# Reviewing a minibinder for the sn-glycerol-3-phosphate transport ATP-binding protein

A tyrosine followed by a proline marks one loop of the target, the sn-glycerol-3-phosphate transport ATP-binding protein. The binder is a helical protein of 71 residues. All structures and binding outcomes here are computed, and none has been measured.

Target sequence: MQLRLEGVAQQAGSQAYLYPMTLAPVPGAVTILLGATQAGKTSLMRVMAGLDRPSAGRVLVDGDDVTGMPVRERNVSMVYQQFINYPSLRVFDNIASPLRLRRKAAAGEIAARVRELAARLHIDHLLERYPAELSGGQQQRVALARALAKEAPLMLLDEPLVNLDYKLREELREELTQLFAHGDATVIYATTEPGEALLLGGHTAVLDAGELLQYGPTPQVFHYPDSLRVARAFNDPPMNLVEGRLAGGKVALPGAIEVPVSGVAAQDGPVTLGVRASALRLAGETGAVAVPGRVALAELSGSDTFVHADTAVGNLVAQFAGVLDLQLGAPVTLHLLPEQLYLFDADGRRIHAPRRPGGLAPEAPGGAATPAAAAGG

Starting binder: MRRRRFESKEELAAYILRELSRMMEAAPDDEDQADQLIFDFEEFIELAAAAEDPEELQRYAEEFERFLERR

Predicted starting complex, target first:
Amino acid sequence: MQLRLEGVAQQAGSQAYLYPMTLAPVPGAVTILLGATQAGKTSLMRVMAGLDRPSAGRVLVDGDDVTGMPVRERNVSMVYQQFINYPSLRVFDNIASPLRLRRKAAAGEIAARVRELAARLHIDHLLERYPAELSGGQQQRVALARALAKEAPLMLLDEPLVNLDYKLREELREELTQLFAHGDATVIYATTEPGEALLLGGHTAVLDAGELLQYGPTPQVFHYPDSLRVARAFNDPPMNLVEGRLAGGKVALPGAIEVPVSGVAAQDGPVTLGVRASALRLAGETGAVAVPGRVALAELSGSDTFVHADTAVGNLVAQFAGVLDLQLGAPVTLHLLPEQLYLFDADGRRIHAPRRPGGLAPEAPGGAATPAAAAGG
Amino acid sequence: MRRRRFESKEELAAYILRELSRMMEAAPDDEDQADQLIFDFEEFIELAAAAEDPEELQRYAEEFERFLERR
């Protein structure tokens, strides 16, 4: 199913919930809607589903204008943050319900599909129970299983794993990745978590304050953010952003620190320098720029140590493999690698990004546009 | 008041689900009818889940009650 939004906007009274955008998710693929709680993800999904008529623009399905078509005629499957199950039906029958009506399948085929989905979502031991006997996270997984069982050509998932503990979320993300890779549905997956965007693969649409900022293959959006706002959307850990001035092939930073930059086709002036936490080094390398500081916080997360250092350029966060024995207040020198830096102009538009092996060219900075051609899709 | 008022999506969903259960109990041994009732009610369950403010809740409740009157 090919979904296309053309010039879609949404306004209620004097308040805009969505500014005009054009978006065509790659058919049969997963598109992540990434943004904060008030970024417009739910408003956009409601328009996609036909729950709301847009204030401007139109919604197309396979070239047909479906703007204003009722939800039940849109053939969509939806999972909202606030899930609802059928309390008078056992879990088995909740999941089976869309299969019984849409298919002339034998009862054995339906039961096999229900058990498969339940096993993938770790609820197969609950099939004989009623929803009232389940935890909130278990009920959420029943609703998700029912939505998957519907096999609609468009699936809309609004933070479907948000009520689950961390370990279970990671396990289910892997199961969903496999399910979506082998399915034919166009999947729209809304999340505030950058980790879900990076893990689920496919394509990412970044939303902020009702604006579509960038859409493309997830690695491209992550590695080549069009703007500061897009770079900030990937906040695990956040990119370090430092205000400076570009002049004469160098970026001047606070504390009399200068960073040479090459291959930047931009006018001199105010810039924001970006560096990922994983690109900072403790050891000096040829061409590295030293930034002296003091340890403000060192925290272990997974197998990595995250060091927050107070420096002349501001607080920097660095990520290092393994456990480091760093004392609070101790001197630390972080090293900037010029080839690993991002630059953004005074308007927050990307003017430089690190080169990556494999030839992926950065897209030109700009607003929302028709999706770039998907790799192999 | 004859029209029901709902203060949350959970209240509206509970009302819709109680009406579904009542109608399913009226035809207990007809699986095709039970499946058709679930299909007919699904739109209203999804609307209830999607509601974001009191005016939306009331609008969806009214749509549901008109649907009940026409059955």

The starting design cannot be placed reliably on the target.

## 1. L47Y

Binder L47, in helix 2, has no dependable contacts. With tyrosine there, predicted binding stays about level. The placement remains uncertain, and the swap is not kept.

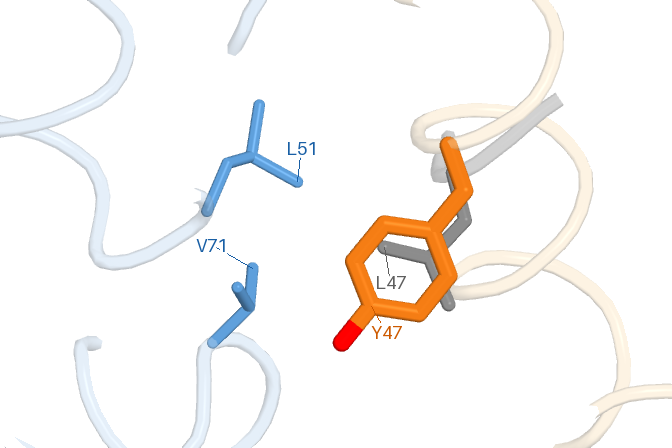
Binder swap L47Y near target L51 and V71, with the old side chain gray, the new one orange and target residues blue. In every panel, a dashed line is a polar contact in that particular model; the text follows the consensus of the predictions, so the two can differ.

## 2. I38P and E46P

Neither of these helix 2 residues has a known partner. The double mutant should bind less avidly than the starting design. It has no settled pose either, though prolines plausibly disrupt the helix. Both are dropped.

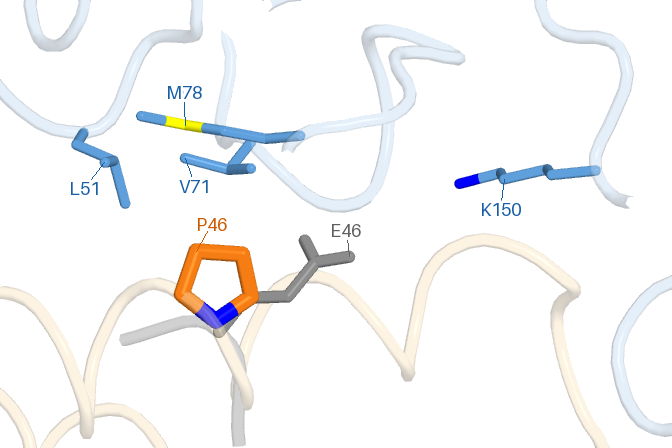
Binder swap E46P with target L51, V71, M78 and K150.

## 3. E42R

This swap reverses a helix 2 charge whose partners are unknown. Against the starting design, E42R likely loses on binding and is set aside. No trustworthy contacts emerge to explain why.

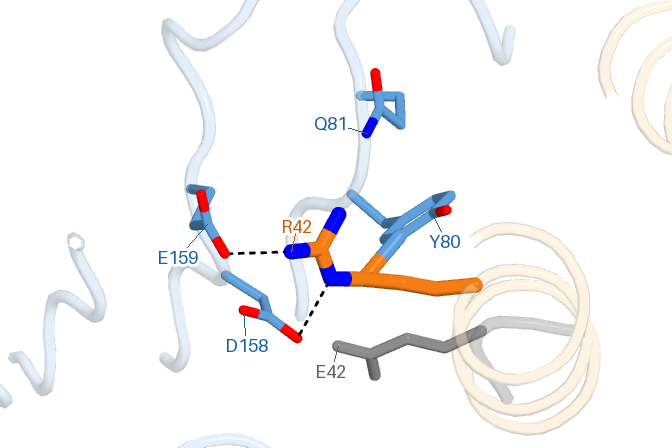
Binder swap E42R, with the old binder laid onto the new pose, beside target Y80, Q81, D158 and E159.

## 4. A13I

Binder A13, in helix 1, also lacks an established contact. According to the prediction, A13I makes the binder better at holding the target. A credible pose appears, with the isoleucine against target I84. The larger branched side chain probably supplies a hydrophobic contact beyond alanine's reach. This becomes the best design so far.

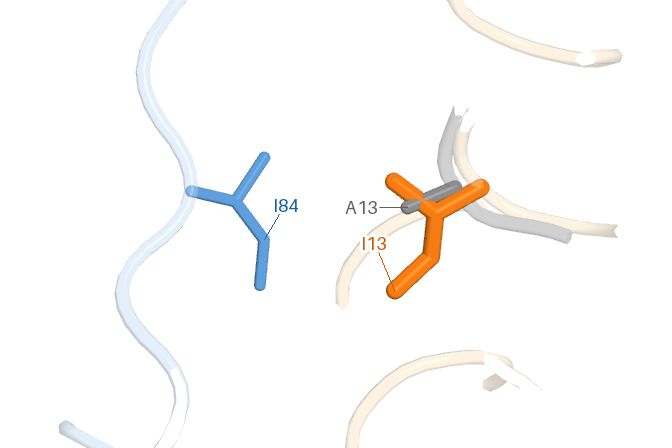
Binder swap A13I with target I84.

## 5. E42F and F44Y

In helix 2, binder E42 grazes target Y86, while F44 has no consistent partner. This variant's predicted affinity falls far below that of the best design so far, and the pose becomes uncertain. Either the lost charge or a disturbance of the binder's own packing could be responsible. Neither swap is kept.

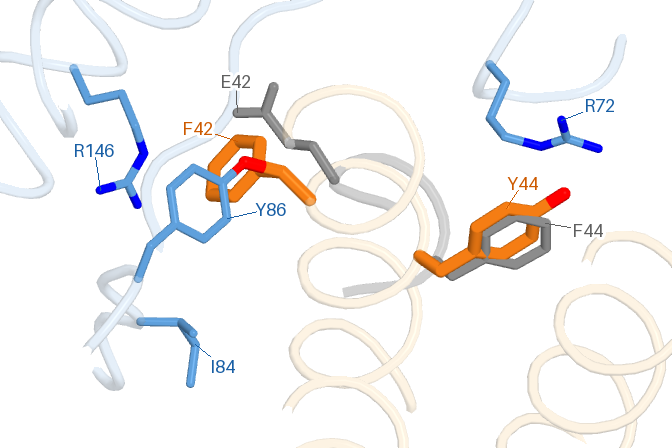
Binder swaps E42F and F44Y with target R72, I84, Y86 and R146.

## 6. E43W

Binder E43, in helix 2, lies against target R72 and forms a salt bridge with it. Tryptophan produces looser predicted binding than the best design so far, with no reliable placement. A bulky neutral ring cannot replace the charge pair, which may explain the loss. E43 stays.

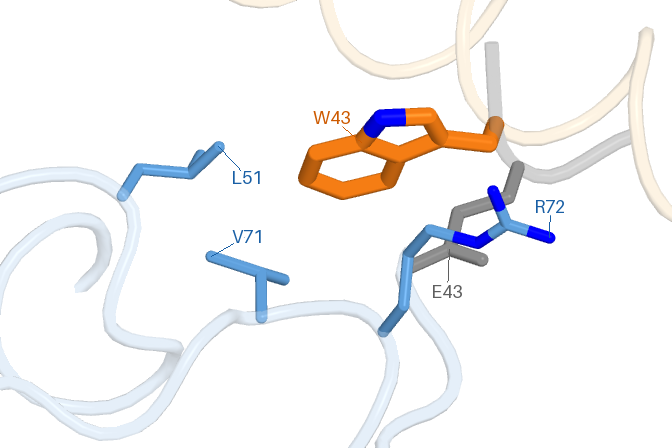
Binder swap E43W with target L51, V71 and R72.

## 7. S21T and E46W

Binder S21, in helix 1, brushes target S88, and E46, in helix 2, forms a salt bridge with target K150. With both swaps, predicted binding rises sharply, making this the best design so far.

T21 only skims target P87 and S88, but W46 settles among target L51, V71, V76, S77, M78 and Y80. Burying a broad ring in this largely hydrophobic pocket is the likelier cause, although neither swap is tested alone. Nearby, binder L47 meets target L51, binder D35 reaches target S97, and binder E43 shifts from target R72 to V71.

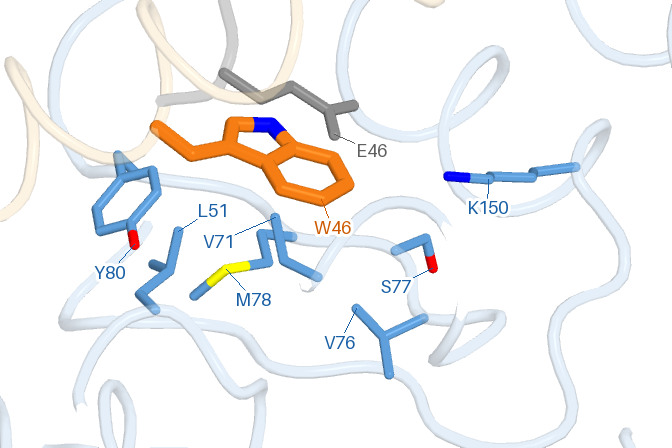
Binder swap E46W with target L51, V71, V76, S77, M78, Y80 and K150.

## 8. E52L

Binder E52, in a loop, touches target T42, hydrogen-bonds to target S43 and pairs with the charge of target R46. The E52L mutant should bind less avidly than the best design so far. Leucine contacts target Y17, T42 and R46 but makes neither polar bond, suggesting that this spot prefers an acid to hydrophobic bulk. E52 stays.

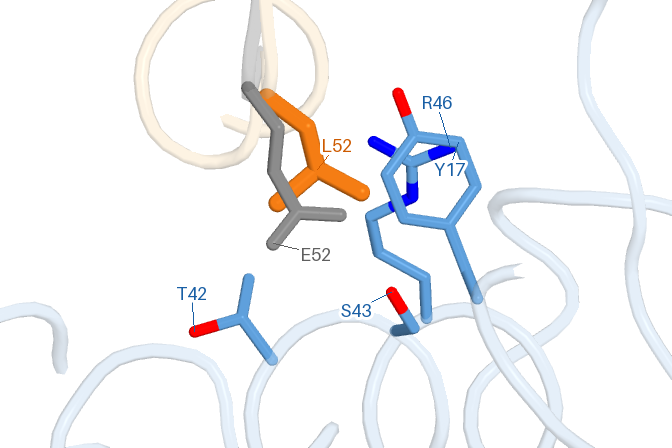
Binder swap E52L with target Y17, T42, S43 and R46.

## 9. A50P

Binder A50, late in helix 2, rests against target R46 and Y80 and makes a backbone hydrogen bond to that arginine. Against the best design so far, A50P likely loses on binding. Proline keeps both neighbors and adds target T42, but the hydrogen bond disappears, perhaps because its ring distorts the helix. The swap is dropped.

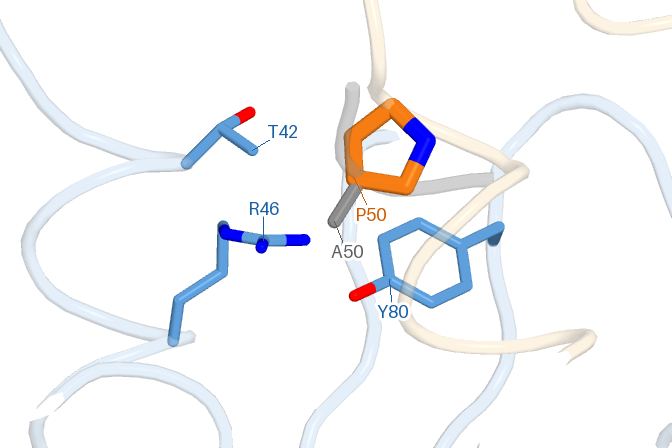
Binder swap A50P with target T42, R46 and Y80.

## 10. L17A and W46L

Binder L17, in helix 1, leans on target Y86 and P87, while W46 fills the pocket by target M78. According to the prediction, these swaps make the binder much worse at holding the target. No dependable pose survives, probably because two hydrophobic contacts shrink at once. Both are discarded.

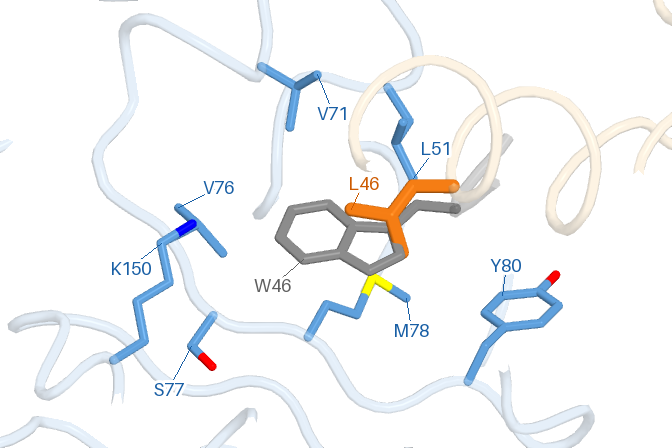
Binder swap W46L with target L51, V71, V76, S77, M78, Y80 and K150.

## 11. E31Y and E42D

In helix 2, binder E31 forms a salt bridge with target R100 but sits near the like charge of target D93. Binder E42 now pairs with target K150. This variant's predicted affinity is below that of the best design so far. Y31 finds no lasting partner, and the shorter D42 hydrogen-bonds to target Y86 instead. Losing both salt bridges may account for the result, and neither swap is kept.

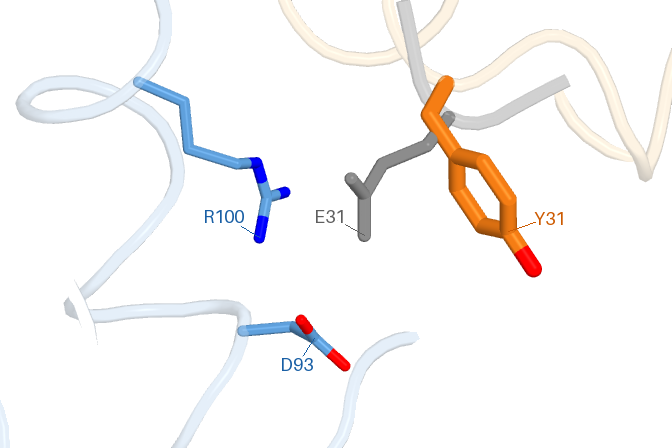
Binder swap E31Y with target D93 and R100.

## 12. W46F and E52R

Binder W46 occupies its pocket, and E52 engages target T42, S43 and R46. Together, the swaps produce looser predicted binding than the best design so far. Phenylalanine reaches only target L51, M78 and Y80. The new arginine hydrogen-bonds to target S43 and pairs with target D52, but brings positive charge close to target R46. An underfilled pocket and repulsion may both contribute, and both swaps are dropped.

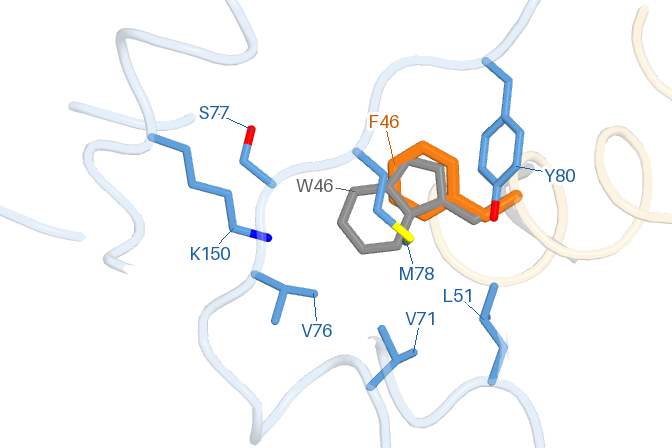
Binder swap W46F with target L51, V71, V76, S77, M78, Y80 and K150.

## 13. I38V and W46L

Binder I38, in helix 2, touches target Y86, and W46 spans the pocket. With both made smaller, predicted binding drops. Valine still meets target Y86, whereas leucine retains only target L51 and M78, so the emptier pocket is the likelier cause. Neither swap is kept.

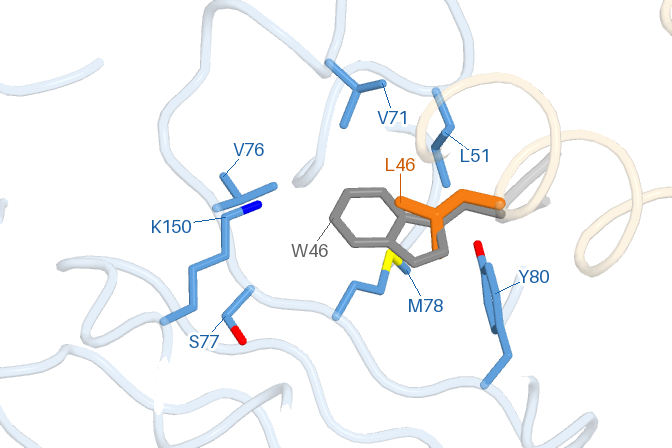
Binder swap W46L with target L51, V71, V76, S77, M78, Y80 and K150.

## 14. L20I and E43L

Binder L20, in helix 1, contacts target Y86, and E43 contacts target V71. The double mutant should bind less avidly than the best design so far. Both new residues keep the same partners, so the contacts do not explain the decline. The swaps are set aside.

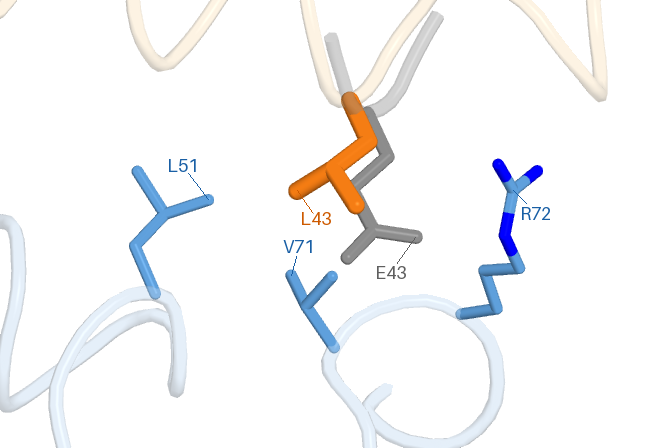
Binder swap E43L with target L51, V71 and R72.

## 15. L17Y

Binder L17 sits against target Y86 and P87. Compared with the best design so far, L17Y likely loses on binding by a wide margin. Tyrosine keeps those neighbors and hydrogen-bonds to the backbone of target N85. However, binder I13 leaves target I84, binder E52 leaves target T42, and binder E42 trades target K150 for R146. The larger ring seems to push the interface out of register. L17 stays.

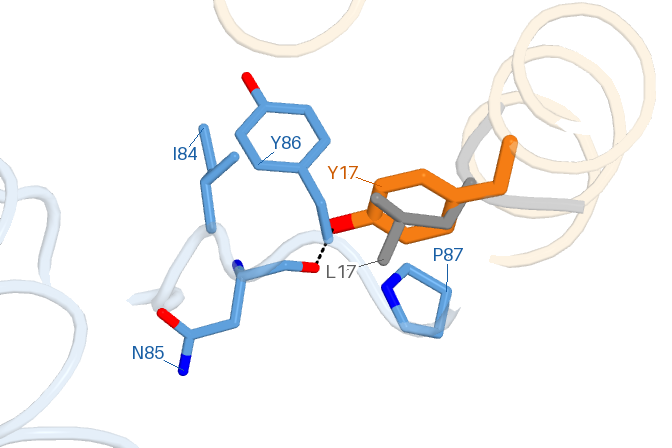
Binder swap L17Y with target I84, N85, Y86 and P87.

## 16. E31M and A50S

Binder E31 lies between the opposite charges of target R100 and D93, and A50 adjoins target R46 and Y80. According to the prediction, these swaps make the binder better at holding the target, and both are kept.

Methionine gives up the salt bridge but removes the like-charge pairing and lies along target L89 and R100. Serine preserves the backbone hydrogen bond to target R46 and adds another, presumably through its hydroxyl. Binder W46 also gains a backbone hydrogen bond to target Y80. Either swap could be behind the gain.

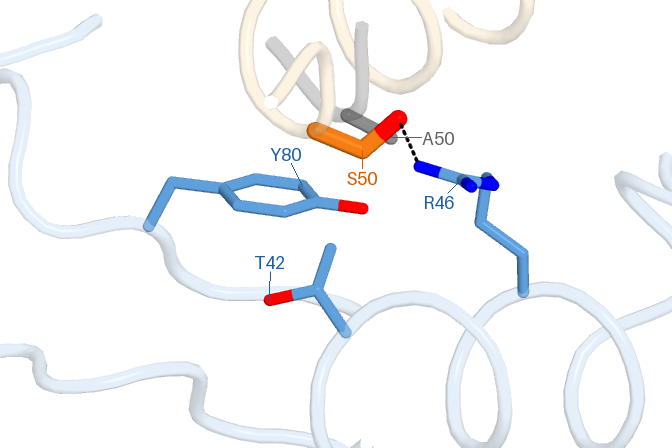
Binder swap A50S with target T42, R46 and Y80.

## The best design

The best design overall carries A13I, S21T, E31M, E46W and A50S. It is predicted to bind far better than the start, with a confidently modelled interface.

Final binder: MRRRRFESKEELIAYILRELTRMMEAAPDDMDQADQLIFDFEEFIWLAASAEDPEELQRYAEEFERFLERR

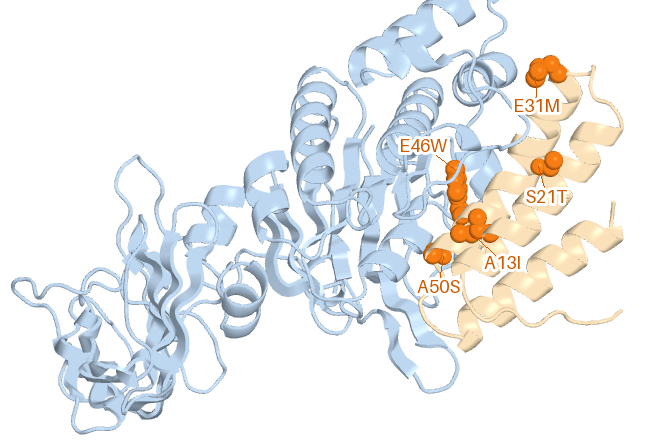
The final complex, with the target pale blue, the binder pale orange and side chains that differ from the start as orange spheres.

## What this target wants

The predictions favor two hydrophobic anchors. One is tryptophan at binder position 46, in the pocket around target L51, V71, M78 and Y80. Every variant with a smaller residue there fares worse, though each carries a second swap. The other is a set of aliphatic side chains on the target's I84–L89 loop: binder I13 against target I84, and binder L17, L20 and I38 against target Y86.

Around these anchors, the models favor matched polar groups. Acids at binder positions 35 and 42 pair with target R100 and K150, while glutamate at 52 and serine at 50 suit the area around target R46. Methionine at 31 appears to fit beside target L89, where glutamate faces mixed charges.

The predictions argue against proline in helix 2, tyrosine at binder position 17, and replacing the glutamates at 42, 43 or 52 with the residues tried here. An added contact is not enough when it costs the design its neighboring ones.